Mutating a minibinder against a Sphingomonas DUF6932 family protein

The target was a DUF6932 family protein from Sphingomonas.

Target sequence: MAIPDWNEFGLLPEGIHDSDFGEIAERLAFNDHRASLVRGLERALDWLSTMPPIKGLIVDGSFVTDKELPSDIDAVAMIGNLTERNQREWVRAWQPRHQELKEQHRVDLYPTVENRGNNFAAYFQYLRPEEALDRGAPLGVLKGLLRITI

Starting binder sequence: SEEERELLKALILLGLKEVEKAGDEEGIEIVRDLIEKEDYKGAMLVAMIYTDEAREEVMEYFKRERFQ

Here is the predicted structure of the unmutated complex.
Amino acid sequence: MAIPDWNEFGLLPEGIHDSDFGEIAERLAFNDHRASLVRGLERALDWLSTMPPIKGLIVDGSFVTDKELPSDIDAVAMIGNLTERNQREWVRAWQPRHQELKEQHRVDLYPTVENRGNNFAAYFQYLRPEEALDRGAPLGVLKGLLRITI
Amino acid sequence: SEEERELLKALILLGLKEVEKAGDEEGIEIVRDLIEKEDYKGAMLVAMIYTDEAREEVMEYFKRERFQ
Repeated sequence: MAIPDWNEFGLLPEGIHDSDFGEIAERLAFNDHRASLVRGLERALDWLSTMPPIKGLIVDGSFVTDKELPSDIDAVAMIGNLTERNQREWVRAWQPRHQELKEQHRVDLYPTVENRGNNFAAYFQYLRPEEALDRGAPLGVLKGLLRITI
Repeated sequence: SEEERELLKALILLGLKEVEKAGDEEGIEIVRDLIEKEDYKGAMLVAMIYTDEAREEVMEYFKRERFQ
């Protein structure tokens, strides 16, 4: 499935859109700075490939908007498909990698699980009021996110 | 923003109490380390892994922020 075009506010349309690394590298690395961030995302994905398979990686933050110079890539690993024991092992393995991913690869990655009947990743679709005003968007506008199936 | 940070801190501490109640010392240590680093987003997300009650507290915070 292709990454949608930006809407009138420079955001992805509401929803979580399935994608893959190739699409992200093709569509979202539209300047040298973003290309550098995408290389960092590739390092994070390489590490994730050594871990137990998870539901997916939600890619969030200003990187998934039309902003020219996002500071980093925000990512949430949805590990709710794993047993409780394997979730804890996953967190244990992630803990020493978190700072390396953030500082050396500019990927700010956290694990989490869905609440029953709710998906915490969906809440990241809310745009902060200040950013909505800056973009000329109505308060409460939702921005789309990307999901990479792992 | 300072008030928002204190509220988030209080919600995270509530989640720590529930993790301690369940006897999950590792989760307590990890979440506490994130709080000490002022990584409140990380603390909230990781706490969700360890207790259902922490999940409910975090969800209530996000619902309030979403509808304000």

Every structure described here, and every gain, loss or tie, was a computational estimate rather than a measurement.

1. The predicted outcome of D39I, I49W and M59H together was a loss of target engagement. In the starting binder, D39 hydrogen-bonded to target Y110, I49 nestled among target I79, V91, P111 and T112, and M59 lay against target N118, F120 and Y123. The variant could not be placed reliably on the target, so its new contacts were unknown. Isoleucine cannot make a side-chain hydrogen bond, tryptophan may have been too bulky, and histidine is more polar than methionine, but the blame could not be divided among them. The starting design remained the running best.

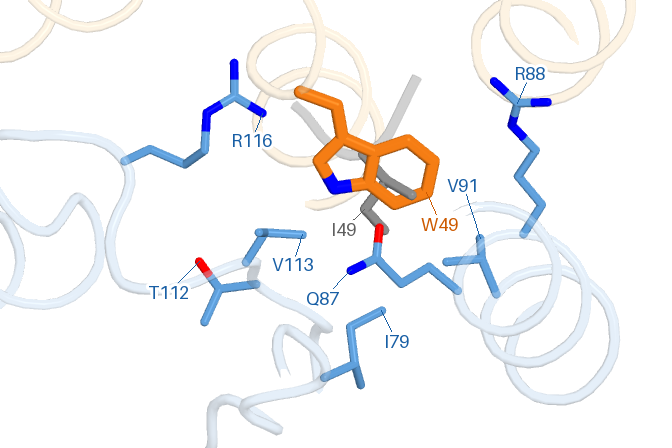
Binder mutation I49W, with the old side chain in gray, the new one in orange, and target I79, Q87, R88, V91, T112, V113 and R116 in blue. Only one of the repeated predictions is pictured each time, with dashes for its possible hydrogen bonds; some don't hold up in repeat predictions, and the text doesn't count them.

2. When M59L was modeled, the complex with the target was essentially unaffected. From the binder's fourth helix, leucine still reached target F120 and Y123, while trading target N118 for N115. Binder R66 also picked up a contact with target L142. This aromatic patch seemed to accept either aliphatic side chain, and with nothing gained, methionine stayed.

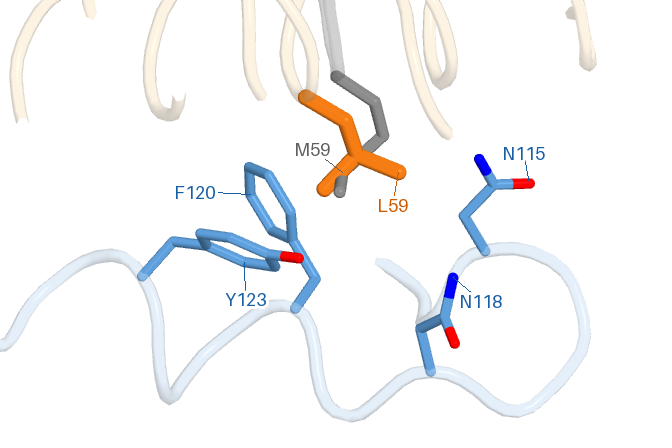
Binder mutation M59L with target N115, N118, F120 and Y123.

3. Were the binder to take on I49H, the expected result would be a loss of binding. I49, on the third helix, had occupied a largely nonpolar site lined by target I79, V91, P111 and T112, and histidine gave no dependable bound arrangement. Its flat ring carries nitrogens that need hydrogen-bond partners when buried, so it probably suited this site less well than a branched hydrocarbon. Isoleucine was kept.

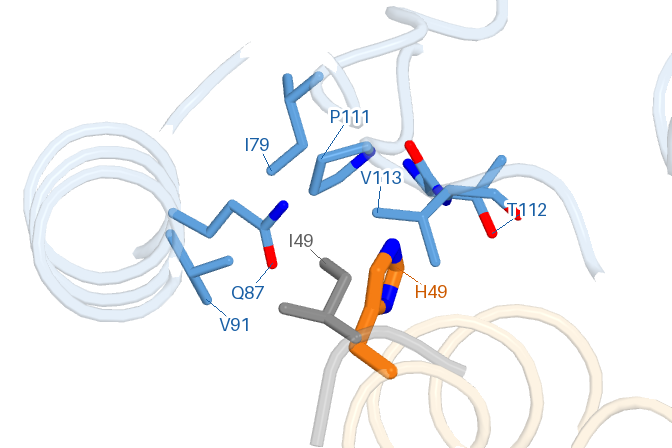
Binder mutation I49H, overlaid on the earlier design's pose, with target I79, Q87, V91, P111, T112 and V113.

4. The V46D variant probably bound the target worse, going by the prediction. Binder V46 sat about one helical turn from I49 and touched target W94 and P111, whereas with aspartate the binder's position became uncertain. The two side chains are similar in size, so the likelier problem was the cost of stripping water from a carboxylate beside nonpolar rings. The mutation was dropped.

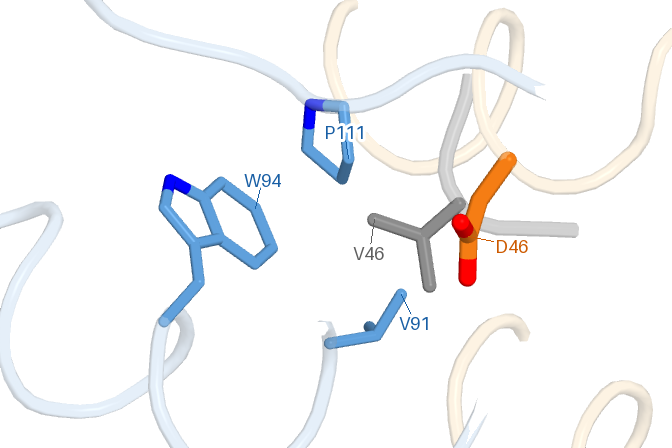
Binder mutation V46D with target V91, W94 and P111.

5. Relative to the running best, D24V, V46T and Y50E together seemed to disfavor complex formation in the model. Target R88 had been held by a salt bridge from binder D24, in a loop, and by contact with binder Y50 on the third helix. No trustworthy complex emerged for the variant. Valine removed the charge needed for that bridge, glutamate replaced an aromatic ring, and threonine put a hydroxyl where binder V46 had met target W94 and P111. Any of these could have hurt, and none was carried forward.

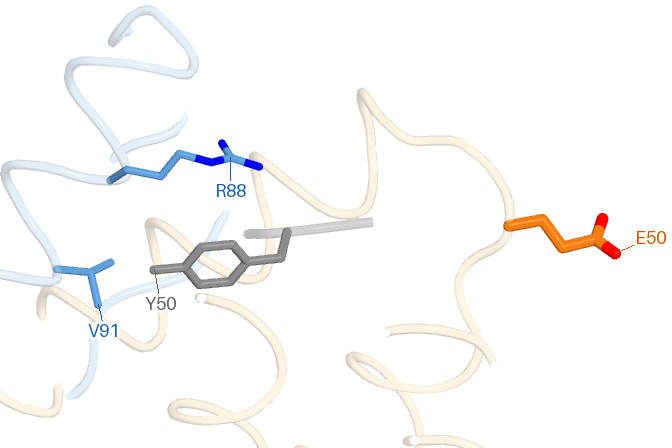
Binder mutation Y50E, superimposed on the earlier design's pose, with target R88 and V91.

6. The variant with G42R, L45K and M59E was predicted to bind the target worse. Binder G42 had only grazed target Y110, while L45 rested against target Y110, T112 and F124 and made a backbone hydrogen bond to T112. Binder M59 had covered target N118, F120 and Y123. Each mutation introduced a charge facing aromatic surface, and arginine also demanded far more room than glycine. That may be why no clear binding mode was found, although the separate effects were unresolved. The running best was unchanged.

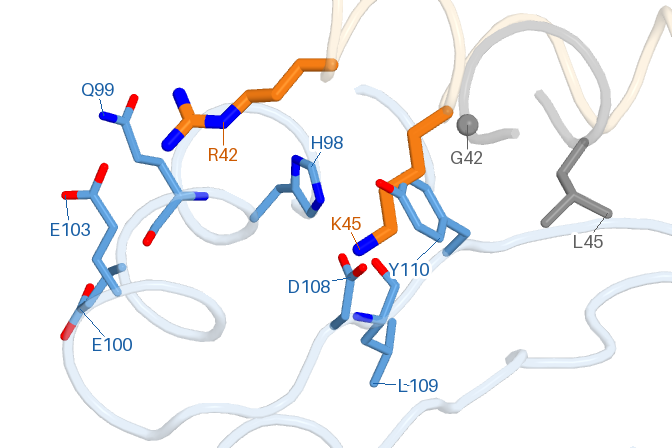
Binder mutations L45K and G42R, laid over the earlier design's pose, with target H98, Q99, E100, E103, D108, L109 and Y110.

7. The computed outcome of I30Q for engagement of the target was a loss. I30, on the binder's second helix, had leaned against target V91 and Q95, and the glutamine variant was too uncertainly docked to assign contacts. An amide might in principle have paired with target Q95, but the result suggested that nonpolar packing mattered more here. I30 was retained.

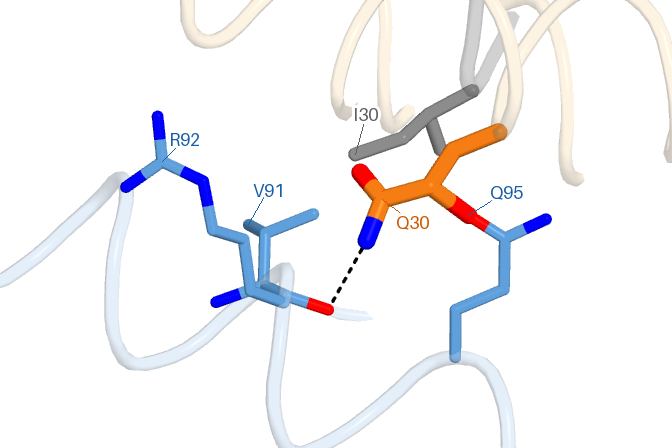
Binder mutation I30Q with target V91, R92 and Q95.

8. When Y50Q was modeled, the complex was destabilized. Binder Y50 had lain against target R88, and without it the binder found no well-defined seat. A tyrosine ring offers an arginine a broad surface and the possibility of a cation–π interaction, which glutamine cannot match. Losing the ring could also have contributed to the result of the earlier variant containing Y50E. Tyrosine stayed.

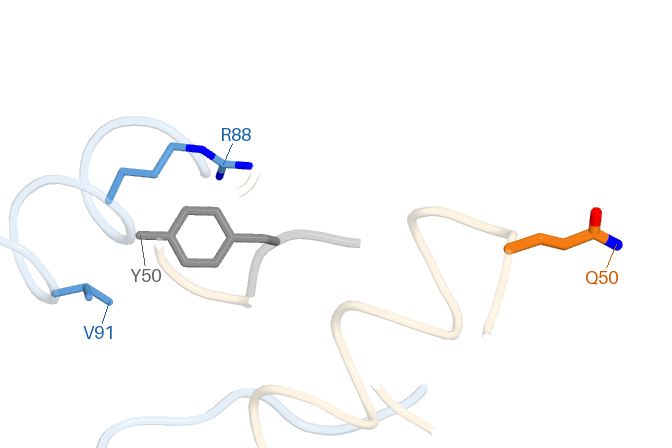
Binder mutation Y50Q, overlaid on the earlier design's pose, with target R88 and V91.

9. Were the binder to take on V58I, the predicted result would be an improvement in binding. V58, on the fourth helix, had made no consistent contact with the target, but isoleucine reached target F120. One extra carbon apparently closed the distance to that ring while preserving a branched, nonpolar side chain. The V58I variant became the running best.

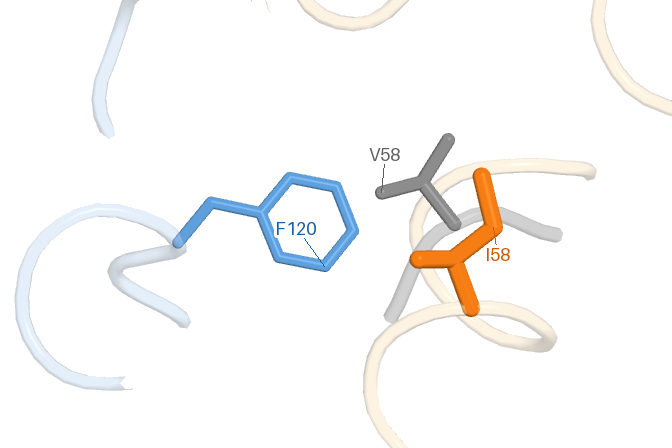
Binder mutation V58I with target F120.

10. The variant with D24H, K41E and R55Q probably bound worse, as modeled. In the running best, binder D24 formed a salt bridge with target R88, and binder K41 paired with target D60 and D74 while touching F124. Binder R55 hydrogen-bonded to target N115, though it also sat near the like charge of target R116. The variant had no reliable placement. Any relief of that repulsion was presumably outweighed by lost pairings or by pointing a glutamate toward aspartates. All three mutations were discarded.

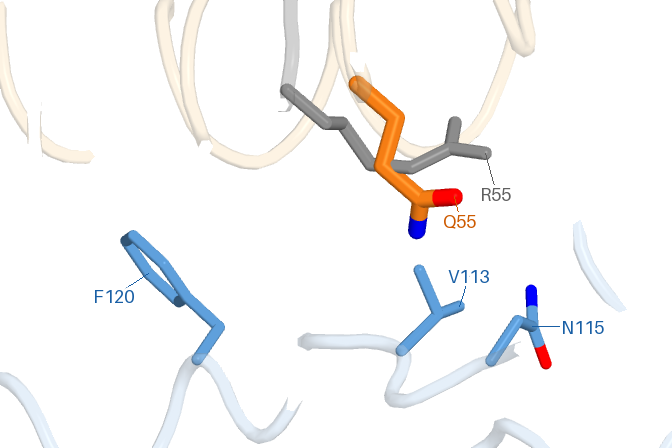
Binder mutation R55Q with target V113, N115 and F120.

11. Compared with the running best, E26A, R55I and F62L together appeared to disfavor the computed complex. Binder E26 had made a salt bridge with target R92, R55 had hydrogen-bonded to target N115, and F62 had met the rings of target F120 and Y123. Alanine and isoleucine cannot reproduce those polar interactions, and leucine offers less surface than phenylalanine. With the bound geometry uncertain, no single cause could be picked out, and the set was rejected.

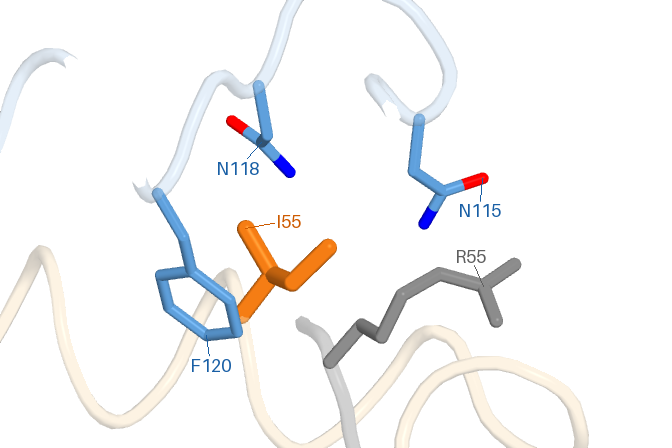
Binder mutation R55I, superimposed on the earlier design's pose, with target N115, N118 and F120.

12. The L45K variant was predicted to bind the target far worse. Binder L45 had been surrounded by target Y110, T112, F120 and F124, with a backbone hydrogen bond to T112, and lysine yielded no credible docking. The mutation had appeared with others in variant 6, but here it was enough by itself to cause a large loss. The likely reason was that this aromatic site would bury the lysine's charge without compensating for it. Leucine was kept.

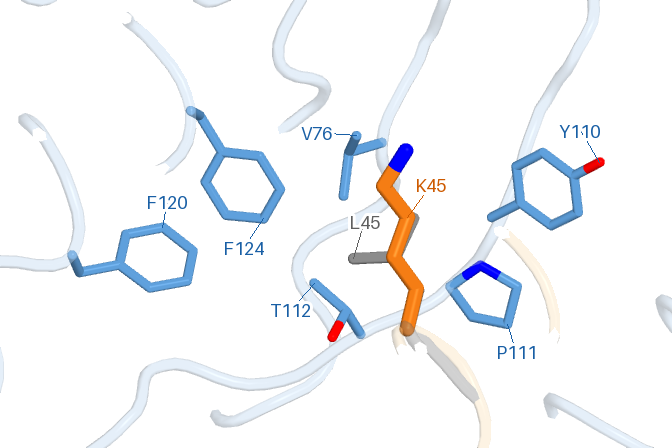
Binder mutation L45K with target V76, Y110, P111, T112, F120 and F124.

13. The modeled outcome of V19L for target engagement was a large improvement. Neither valine nor leucine at this first-helix position made lasting contact with the target, but the interface changed elsewhere. Binder E26 gained a salt bridge with target R88, binder L34 reached target W94, and binder K41 met target Y110 while giving up its bridges to target D60 and D74. The backbone hydrogen bond from binder L45 to target T112 also disappeared. Leucine may have altered how the binder's helices fitted together, though that was only an inference. V19L joined V58I in the running best.

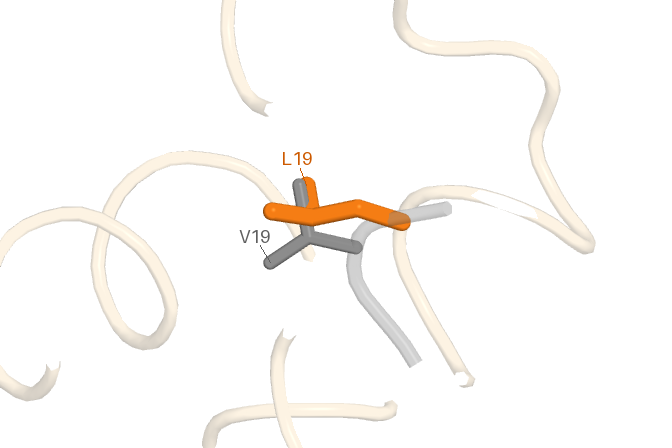
Binder mutation V19L, with no target residue near enough to be drawn.

14. When R55M was modeled, the complex was strongly destabilized. R55, on the binder's fourth helix, had lain along target V113 and N115 and hydrogen-bonded to both N115 and the backbone of target E114. Methionine held no steady contact, and the binder shifted. Binder I49 lost touch with target I79, Y50 lost its backbone hydrogen bond to target R88, and E56 lost its salt bridge with target R116. The arginine's hydrogen bonds to this target loop probably helped position the whole binder, a job that a long nonpolar chain could not do. R55 stayed.

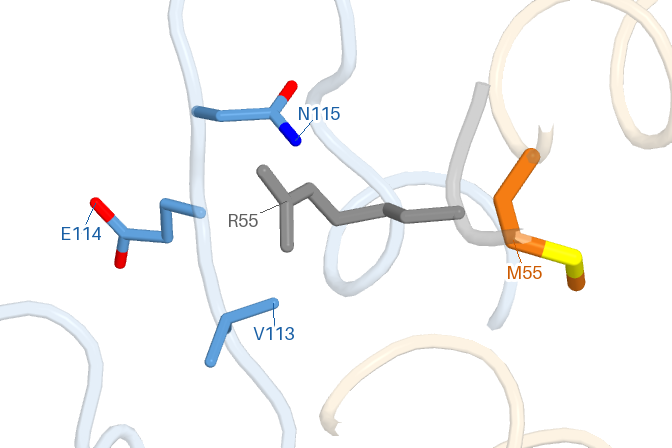
Binder mutation R55M with target V113, E114 and N115.

15. Were the binder to take on E6R, A10P and T51N, the expected result would be better binding. Binder positions 6 and 10 lay in the first helix and position 51 in the loop after the third, and none engaged the target consistently before or after. The only contact change was that binder F67 left target Y126, which did not explain the gain. Proline usually disrupts helices, so this was no general argument for using it, and no one mutation could be credited. All three were carried into the running best.

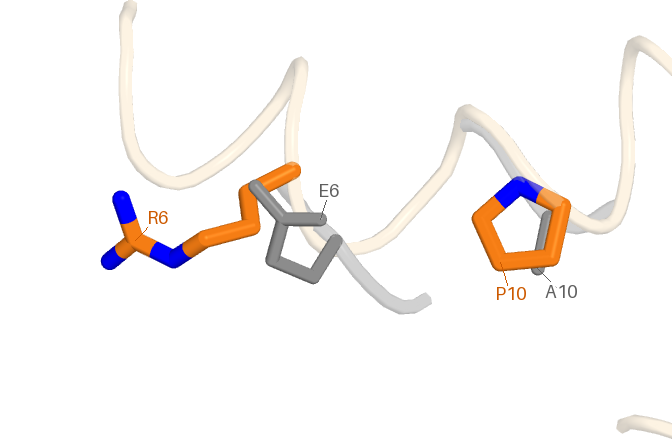
Binder mutations E6R and A10P, with no target residue close enough to show.

16. The variant with L11M, E20I and G23E probably bound about equally well, according to the prediction. Binder positions 11 and 20 belonged to the first helix and position 23 to the following loop. Neither the old nor the new residues kept up any contact with the target, which was consistent with the neutral result. They were not adopted.

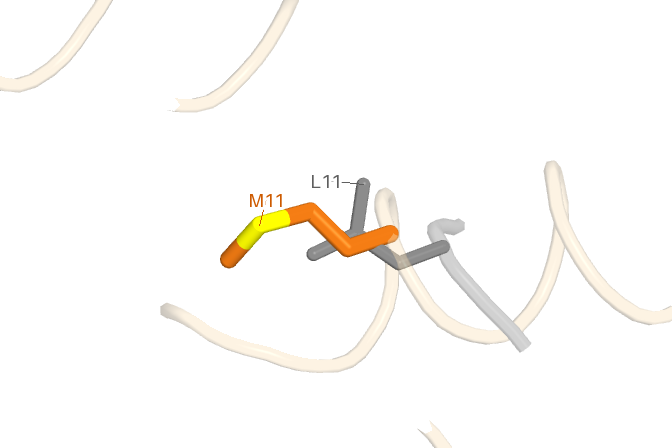
Binder mutation L11M, with no target residue within drawing range.

17. Relative to the running best, E53R seemed to leave predicted complex formation unaffected. Although it shared the binder's fourth helix with R55, position 53 had no persistent target partner as either glutamate or arginine. Even a full charge reversal apparently mattered little without one, and E53 remained.

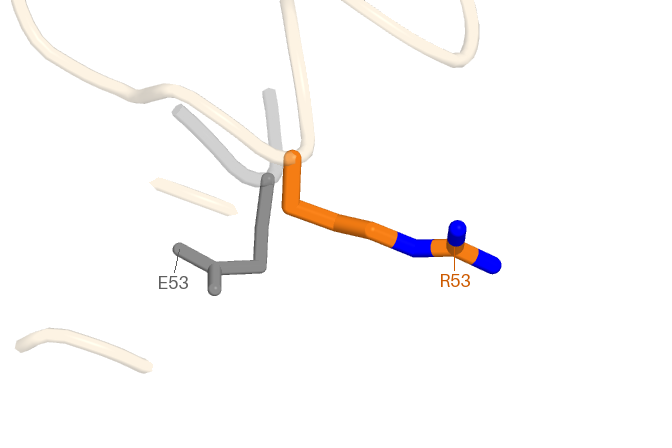
Binder mutation E53R, with no target residue near enough to appear.

18. The variant combining E20I, G23E and E53R was computed to bind the target about as well as the running best. These binder positions again formed no regular contacts with the target. Regrouping mutations from two neutral variants uncovered no hidden benefit, so the running best stood.

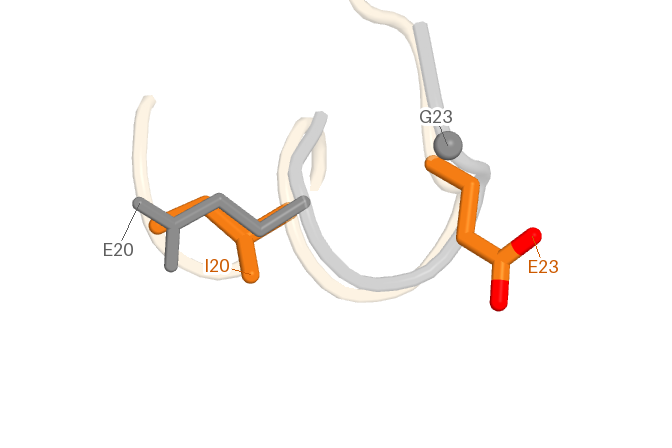
Binder mutations E20I and G23E, with no target residue close enough to be drawn.

The overall best was variant 15, which carried E6R, A10P, V19L, T51N and V58I. It was predicted to bind far better than the starting design, and its interface was modeled with confidence.

Final binder sequence: SEEERRLLKPLILLGLKELEKAGDEEGIEIVRDLIEKEDYKGAMLVAMIYNDEAREEIMEYFKRERFQ

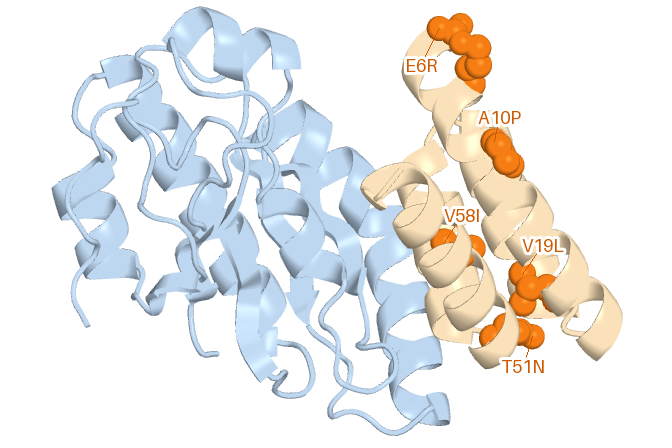
The whole final complex, with the target in pale blue, the binder in pale orange, and the side chains that differ from the start as orange spheres.

For this target, the predictions favored a nonpolar center built on the binder's third helix. In the final complex, binder L45 met target Y110 and F120, V46 met target V91, and I49 filled the site formed by target I79, V91, P111, T112 and V113. On the second helix, binder I30 and L34 extended that surface to target Q95 and W94. Target F120 also drew in binder M44, M48, M59 and F62. Leucine served about as well as methionine at binder position 59, and isoleucine was preferred to valine at 58, although its contact with target F120 did not persist in the final model.

Around that center, the predictions favored specific partners for the target's polar groups. The clearest cases were arginine at binder position 55, hydrogen-bonding to target E114 and N115, and tyrosine at 50, lying against target R88. Acidic binder residues completed the rim, with D24 and E26 at target R88, E26 also at target R92, E56 at target R116, and D39 at target H98 and Y110, but none of these was tested alone. Away from the interface, leucine at binder position 19 was strongly favored, so residues that never touch the target were also worth varying.

The changes to avoid, by these predictions, were charged or polar replacements at binder positions 30, 45, 46 and 49, removal of the aromatic ring at 50, and loss of the hydrogen-bonding arginine at 55.